Interviewer: The target comes from a Fischerella response regulator receiver sensor signal transduction histidine kinase: MSQESVSATKGNILIVDDQLDNLRVLSTILMDEGYQVCKALNGQMGLIACQTLAPDLILLDINMPDINGYEVCQRLKANWQTCSIPIIFLSVLDDVSDKVKGIKMDGADYITKPFQLEEVVVRVQNQYK

The starting design is a 93-residue minibinder: SSSYKKEKIEVFEDFMAFVIANIIRRAEDEGMSEEETEEYAESIEEEWSEMTEKLKEADEEEIEEMLEELESSDNPDDILTMFFIEFLKSLAQ

Modelled complex:
Amino acid sequence: MSQESVSATKGNILIVDDQLDNLRVLSTILMDEGYQVCKALNGQMGLIACQTLAPDLILLDINMPDINGYEVCQRLKANWQTCSIPIIFLSVLDDVSDKVKGIKMDGADYITKPFQLEEVVVRVQNQYK
Amino acid sequence: SSSYKKEKIEVFEDFMAFVIANIIRRAEDEGMSEEETEEYAESIEEEWSEMTEKLKEADEEEIEEMLEELESSDNPDDILTMFFIEFLKSLAQ
Repeated sequence: MSQESVSATKGNILIVDDQLDNLRVLSTILMDEGYQVCKALNGQMGLIACQTLAPDLILLDINMPDINGYEVCQRLKANWQTCSIPIIFLSVLDDVSDKVKGIKMDGADYITKPFQLEEVVVRVQNQYK
Repeated sequence: SSSYKKEKIEVFEDFMAFVIANIIRRAEDEGMSEEETEEYAESIEEEWSEMTEKLKEADEEEIEEMLEELESSDNPDDILTMFFIEFLKSLAQ
């Protein structure tokens, strides 16, 4: 049940995605699993939130209208205060092919859209092991 | 206003609650008294509530005017102002 979300949490997760449906689905899944979830609506909010809130884990959409997720990741990895925070990218399969052009990121993983409950739960749990 | 806009405002309200709580906790860690932090929190929450209530009834032109006013302010680098600017941009898209 959700007793952990009332008195204590498994961890603090930041979700960065400009699509409300994605934020709703992911937050529901992760809150039901006992995580505290903060939602950011664009890349700039995500960058500011990481520096302000210091989340344990970031779920980061790749295709956002202001700053794509790979650039957000690059900026986070370049800052000593945020470089250790693990990042899971939220992607469609076509986006995965584009990461070959980008920077390889330590601790990076991917969750594919549309979201499957088991994939989300397992990928997130692996970051807390 | 549409249900889409209302949902974005709700997401932003939750986001800002986390940000404000973190700001207050840092102030306490740096030695601000309970009375000082309570006054600080009330000031932020009041200003914030007024702005989000205006947004619930604002049309696109009013949102653009709010954005222009914030971007031209004397303190555009304030962390709460930066979040609000980025949120207003998300509404305009």

Where do they meet?

Designer: Binder helices 1 and 4 cover a largely nonpolar target patch running from L20 across C38, L41, M45, I48 and A49 to L53, with polar R24, N42, Q44 and T52 around it. All structures and binding outcomes here are computed, with no laboratory measurement. Each step modifies the running best and is compared with it.

Interviewer: Take the swap E86L, in helix 4. The glutamate rests against target Q44, and its backbone hydrogen-bonds to target N42. What happens?

Designer: Predicted binding is far weaker. Leucine touches target Q44 and I48, but the hydrogen bond goes, as do contacts from binder I79, M82 and F87. A nonpolar side chain may suit this polar edge badly.

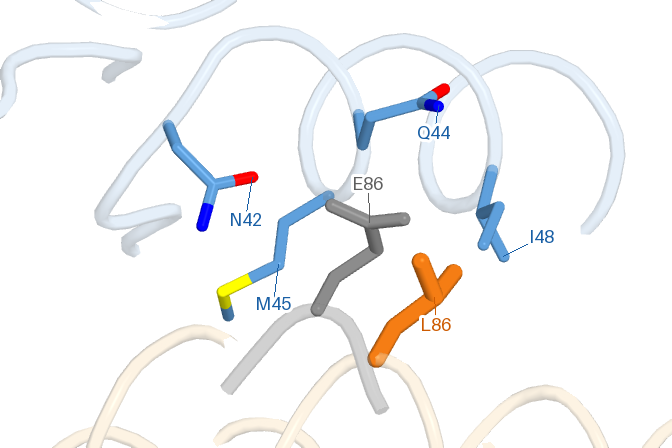
E86L near target N42, Q44, M45 and I48, with the old side chain gray, the new one orange and the target's residues blue. The close-ups each come from a single predicted structure, whose polar contacts are dashed; the description keeps to bonds found in a majority of the models.

Interviewer: What about R26L+E86K+Q93M? Besides E86, this replaces R26 in helix 1, which hydrogen-bonds to the backbone of target T52, and the terminal Q93, which touches target P65.

Designer: It ranks far lower, and the model finds no reliable placement for the binder. Any of the swaps could be responsible.

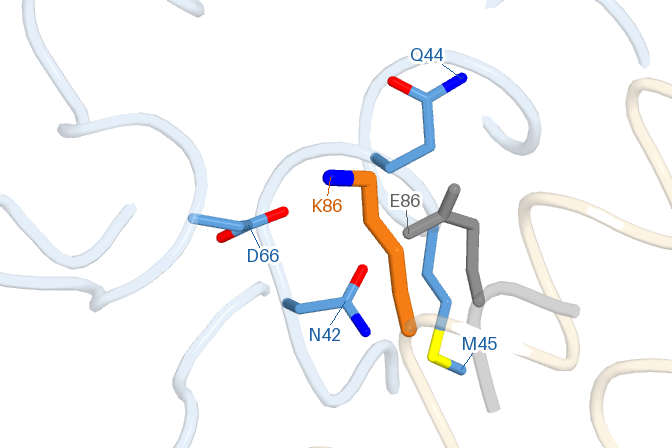
E86K with target N42, Q44, M45 and D66.

Interviewer: And E86K alone, replacing the glutamate beside target N42 and Q44?

Designer: That is a much poorer predicted binder, again without a dependable pose. Lysine is enough to do the damage, so polarity alone does not satisfy this position. Its positive charge or extra length may be at fault.

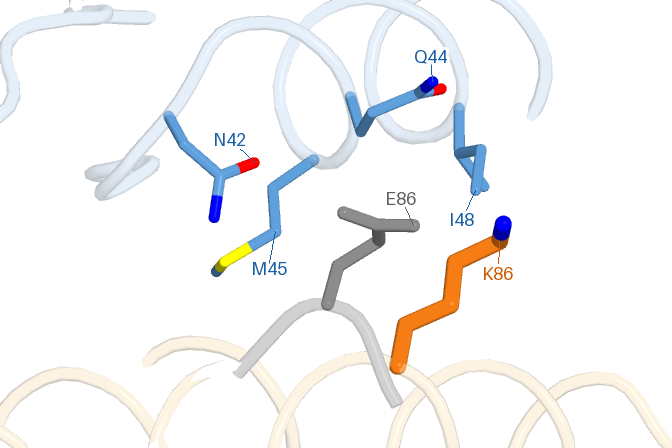
E86K with target N42, Q44, M45 and I48.

Interviewer: In helix 1, V11 sits against target K39 and L41. How does V11W fare?

Designer: It is expected to hurt. Tryptophan also reaches target L20, L23, A40 and M45, but binder K8 loses target L20 and binder F15 loses target A49. The large ring probably crowds its neighbors, so touching more of the target brings no benefit.

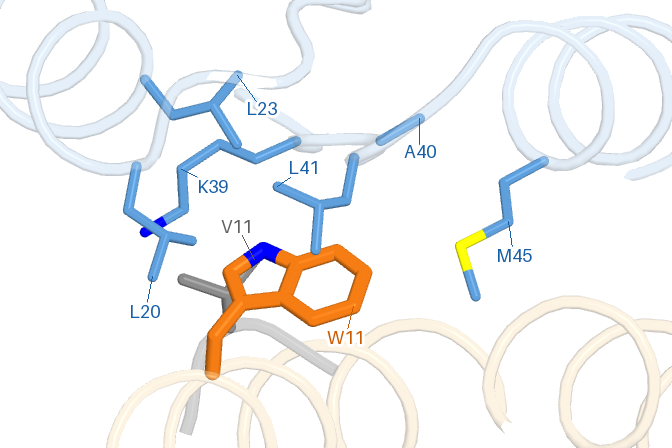
V11W among target L20, L23, K39, A40, L41 and M45.

Interviewer: One turn along, F15 lies against target C38, A40, M45 and A49. What does F15Y do?

Designer: Predicted binding is stronger, and Y15 joins the running best. The ring now contacts target A49 and L53 and hydrogen-bonds to target T52, though binder M82 loses target I48. Tyrosine plausibly keeps aromatic packing while adding a hydroxyl where polar partners are within reach.

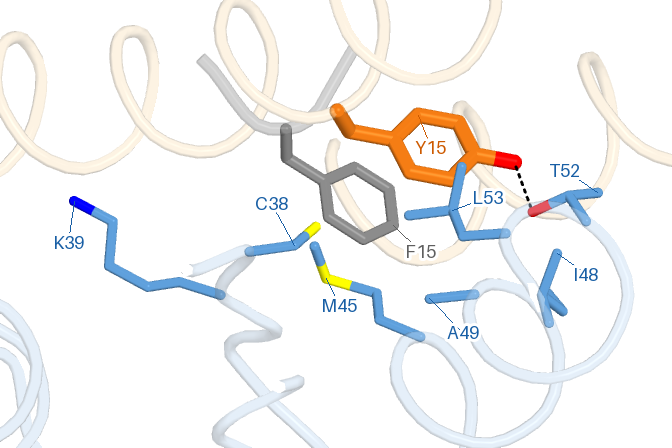
F15Y among target C38, M45, A49, T52 and L53.

Interviewer: Consider K8F+F18T+E86L. In helix 1, K8 touches target L20 and L41, and F18 covers target Q36, V37, C38 and L53. E86 still meets target Q44.

Designer: Together they are predicted to destabilize the complex severely, leaving no trustworthy pose. E86L was already costly alone, so this says little about the other swaps.

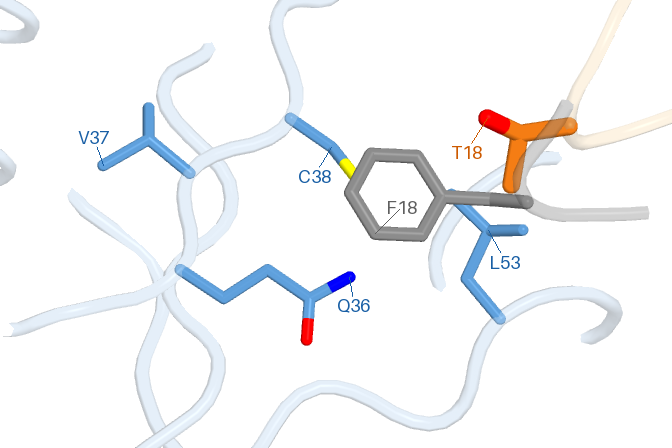
F18T beside target Q36, V37, C38 and L53.

Interviewer: How about E86D+F87M? E86 touches target Q44, and its helix 4 neighbor F87 lies on target L41 and M45.

Designer: The pair ranks much lower, and the binder's placement becomes uncertain. Aspartate keeps the charge but shortens the reach, while methionine gives up the flat ring. Either could matter.

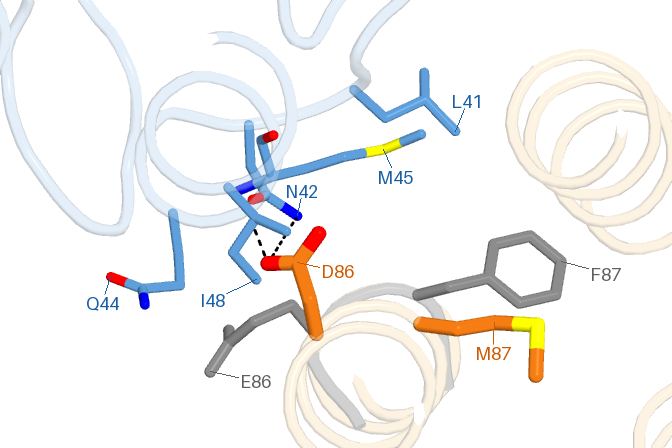
E86D+F87M near target L41, N42, Q44, M45 and I48.

Interviewer: Suppose only F18K is made, replacing the ring over target Q36, V37, C38 and L53.

Designer: It is a better predicted binder, so K18 is carried forward. Lysine keeps the contacts with target C38 and L53. Its carbon chain may supply enough packing while its charged tip faces water or nearby backbone oxygens, though the shorter contact list does not itself explain the gain.

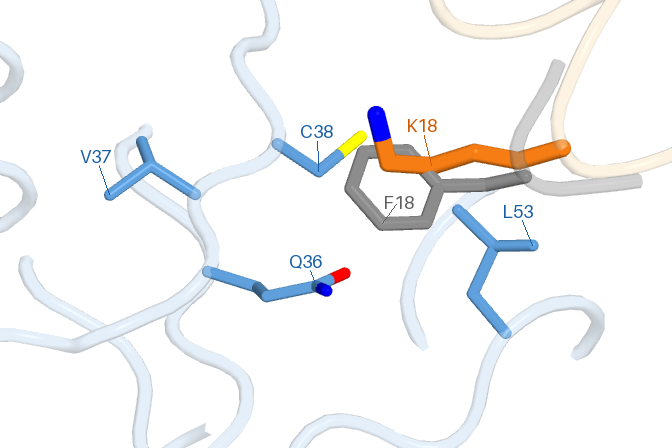
F18K beside target Q36, V37, C38 and L53.

Interviewer: What of K8Y+E86Q? K8 touches target L20 and L41, while E86 meets target Q44 and, through its backbone, target N42.

Designer: This is expected to help, and both swaps enter the running best. Each new residue keeps its predecessor's partners, while binder Y4 loses target L20. Tyrosine may cover the leucines well, and glutamine preserves glutamate's shape and polarity without the charge. Neither can be credited separately.

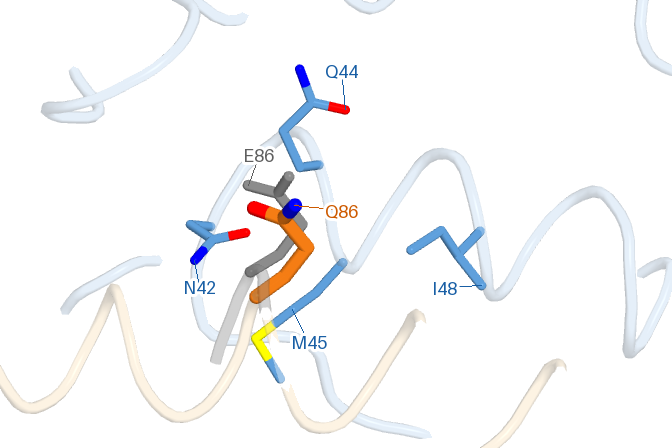
E86Q near target N42, Q44, M45 and I48.

Interviewer: Then K6E+E64K+I79T. K6 in helix 1 and E64 in helix 3 have no lasting target contact, and I79 in helix 4 touches target T52.

Designer: Predicted binding is essentially unchanged, so the running best stands. Threonine still touches target T52, and the reversed charges still have no steady partner. These positions seem tolerant.

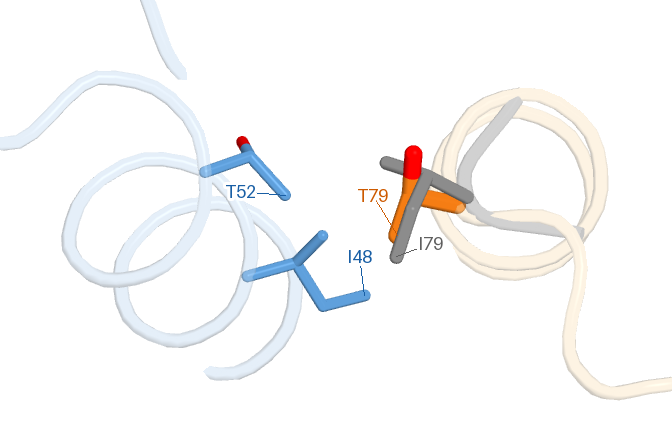
I79T beside target I48 and T52.

Interviewer: F87 lies on target L41 and M45. What comes of F87R?

Designer: Predicted binding is much weaker, with no convincing pose. The likely problem is putting a charged group on nonpolar side chains that the phenyl ring used to shield from water.

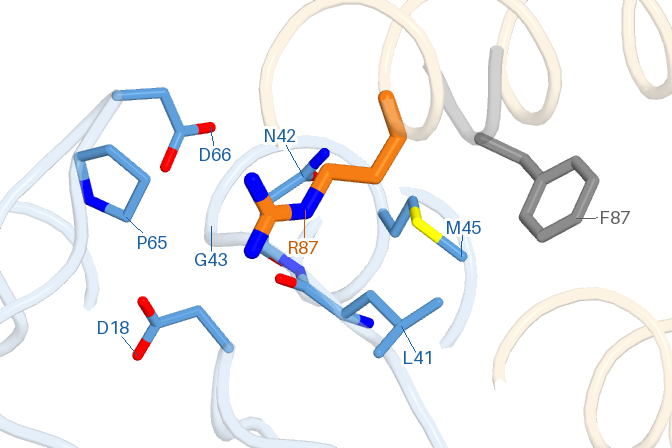
F87R, laid onto the earlier design's pose, near target D18, L41, N42, M45 and P65.

Interviewer: Take Y15F+K18E+F83Q. Y15 touches target C38, A49 and L53 and hydrogen-bonds to target T52. K18 touches target C38 and L53 and now bonds to the backbone of target V37. F83, in helix 4, covers target M45 and I48.

Designer: It ranks far lower, and the binder shifts. F15 moves to target M45, I48 and A49, E18 keeps its packing, and Q83 meets target Q44. The hydrogen bonds from positions 15 and 18 vanish, as do the contacts of binder Q86. Glutamate cannot donate to a backbone oxygen as lysine can, but that is only one possible cause.

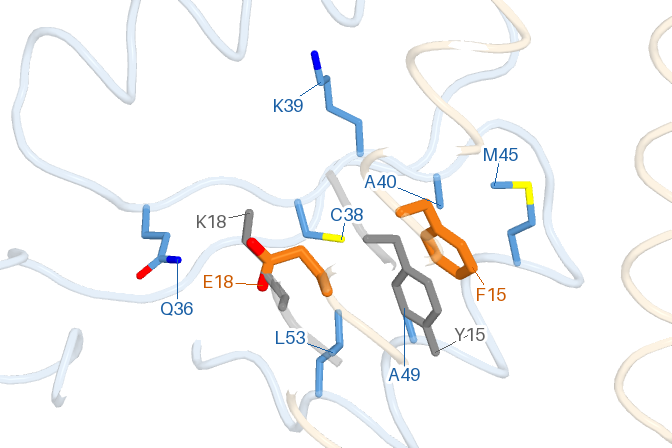
Y15F+K18E among target Q36, C38, A40, M45, A49 and L53.

Interviewer: And Y15I+K18H+I79Y? Y15 and K18 start with those same partners, and I79 touches target T52.

Designer: This is a far poorer predicted binder. I15 only grazes the target around C38, M45 and L53. H18 keeps its packing and hydrogen-bonds to target Q36, while Y79 stays on target T52. Losing the central ring is a plausible cause, though it is not isolated.

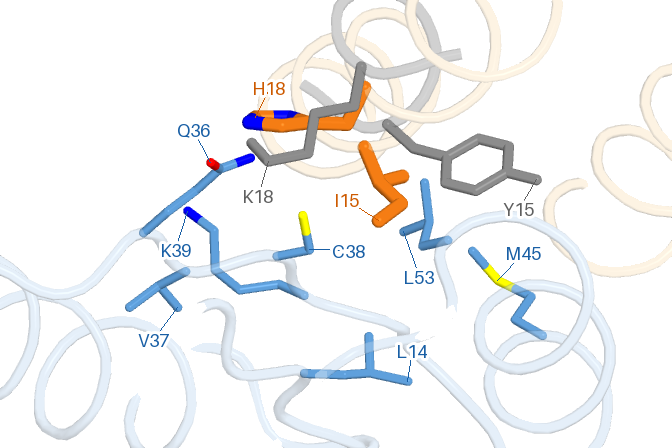
Y15I+K18H among target L14, Q36, C38, M45 and L53.

Interviewer: What about K18Y+Q86I? K18 holds target V37, C38 and L53, and Q86 meets target N42 and Q44.

Designer: The combination is expected to hurt badly, and the pose moves. Y18 lies on target Q36, C38 and L53, and I86 keeps target Q44, but both hydrogen bonds disappear. Binder Y15 trades its bond to target T52 for one to the backbone of target M45. The result echoes the earlier trouble with a nonpolar residue at 86, although the ring at 18 may contribute.

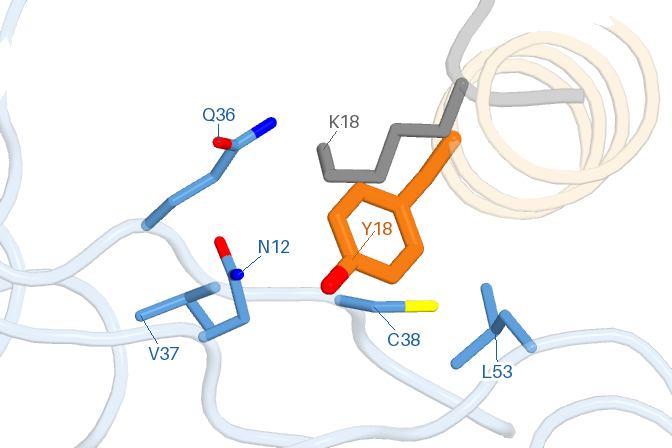
K18Y beside target Q36, V37, C38 and L53.

Interviewer: Consider Y8F+F87K. Y8 rests on target L20 and L41, and F87 on target L41 and M45.

Designer: Predicted binding is far weaker, and no pose is credible. By analogy with F87R, the charge at 87 is the likelier culprit, but Y8F is not tested alone.

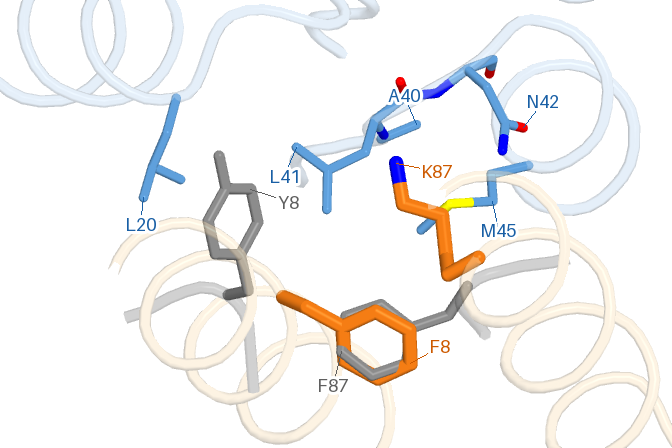
Y8F+F87K, laid onto the earlier design's pose, near target L20, A40, L41, N42 and M45.

Interviewer: M82, in helix 4, only brushes target I48. What does M82R do?

Designer: It ranks about level and is not kept. Arginine brushes the same residue, so this position probably lies far enough out for a charge to stay in water.

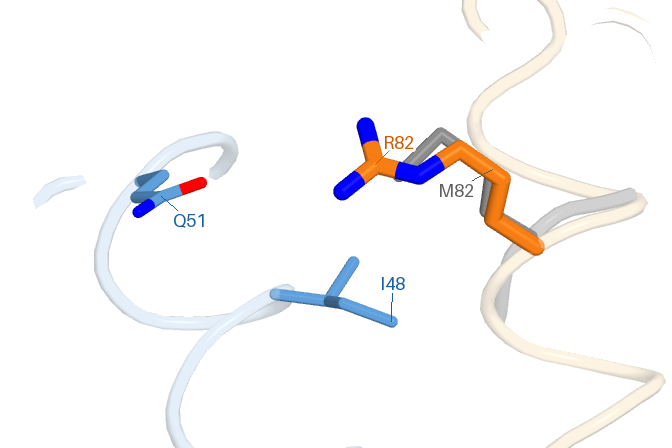
M82R near target I48 and Q51.

Interviewer: How does Y4E+F83A+S90V fare? Y4 in helix 1 now has no steady partner, F83 covers target M45 and I48, and S90 in helix 4 grazes target L41 and N42.

Designer: It is predicted to stabilize the complex, and all three swaps join the running best. E4 just reaches target L20, A83 has only slight contact with target I48, and V90 settles against target L41 and N42. Binder F12 gains target M45, while binder Y15 leaves target T52 and L53 for A40 and the M45 backbone. Alanine may make room for repacking while valine adds nonpolar surface, but their shares are unknown. Y15 moved similarly with K18Y+Q86I, so its shift alone does not explain the gain.

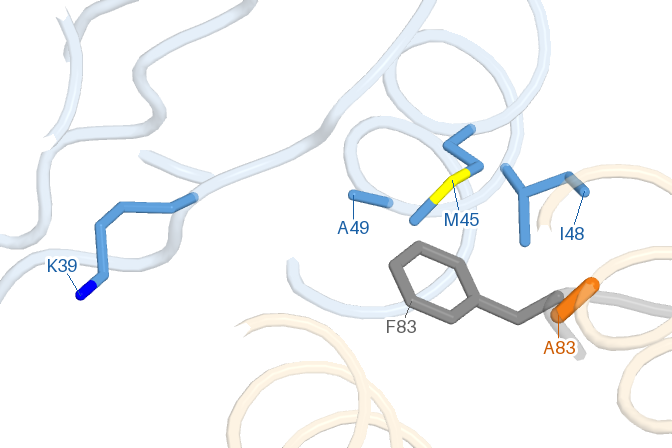
F83A near target K39, M45, I48 and A49.

Interviewer: Y8 lies on target L20 and L41. What if Y8K restores the original lysine?

Designer: Predicted binding hardly changes, and Y8 stays. Lysine touches both leucines, and binder V11 regains target K39. A long carbon chain apparently serves as well as the ring here. That hints that E86Q mattered in the earlier pair, though the surrounding design has since changed.

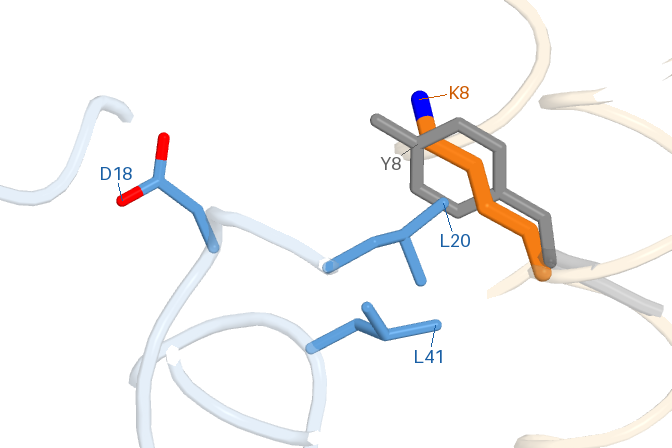
Y8K near target D18, L20 and L41.

Interviewer: R26 hydrogen-bonds to the backbone of target Q51 and T52. What about R26Y?

Designer: It ranks about the same, so R26 remains. Tyrosine bonds only to the backbone of target T52, and binder N22 loses its own bond there. This edge seems to accept either donor.

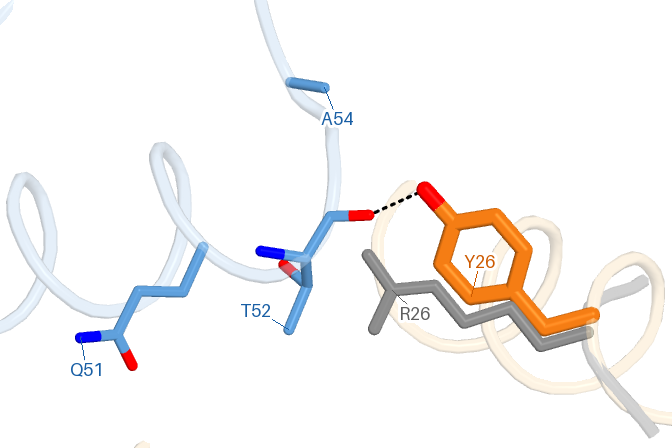
R26Y near target Q51, T52 and A54.

Interviewer: Which design is best overall?

Designer: The one carrying Y4E+K8Y+F15Y+F18K+F83A+E86Q+S90V, a far better predicted binder than the start, with a confidently modelled interface: SSSEKKEYIEVFEDYMAKVIANIIRRAEDEGMSEEETEEYAESIEEEWSEMTEKLKEADEEEIEEMLEELESSDNPDDILTMAFIQFLKVLAQ

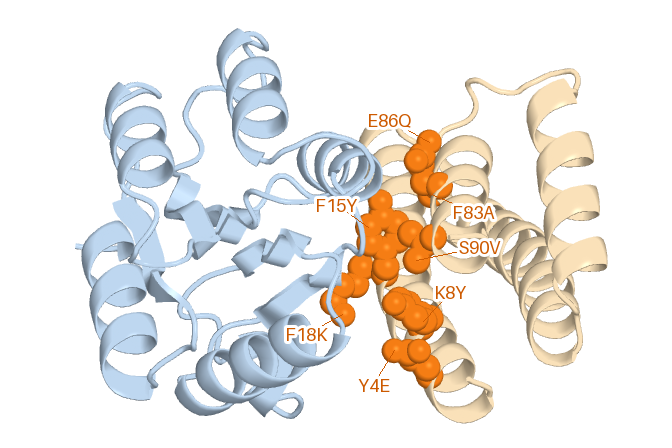
The whole final complex, with the target pale blue, the binder pale orange and side chains that differ from the start as orange spheres.

Interviewer: So what does this target want from a binder?

Designer: The predictions favor nonpolar packing over target L41 and M45, bordered by polar side chains. Binder F87 and V11 cover target L41, joined by V90, and binder F12 meets target M45. At binder position 15, tyrosine is preferred, offering both a ring and a hydrogen bond. At 18, lysine outranks phenylalanine beside target C38 and L53. At 86, next to target Q44, the designs that rank well have glutamine or glutamate.

Around the rim, binder E7 forms a salt bridge with target R24, and binder N22 and R26 bond to the backbone around target T52. Position 8 accepts tyrosine or lysine, 26 accepts arginine or tyrosine, and 79 and 82 show some freedom. Alanine works at 83, at least alongside E4 and V90.

The predictions argue against leucine or lysine at 86, positive charge at 87 and a bulky tryptophan at 11, and, less firmly, against losing the ring at 15. They favor side chains that fit without displacing their neighbors over those that simply touch more of the target.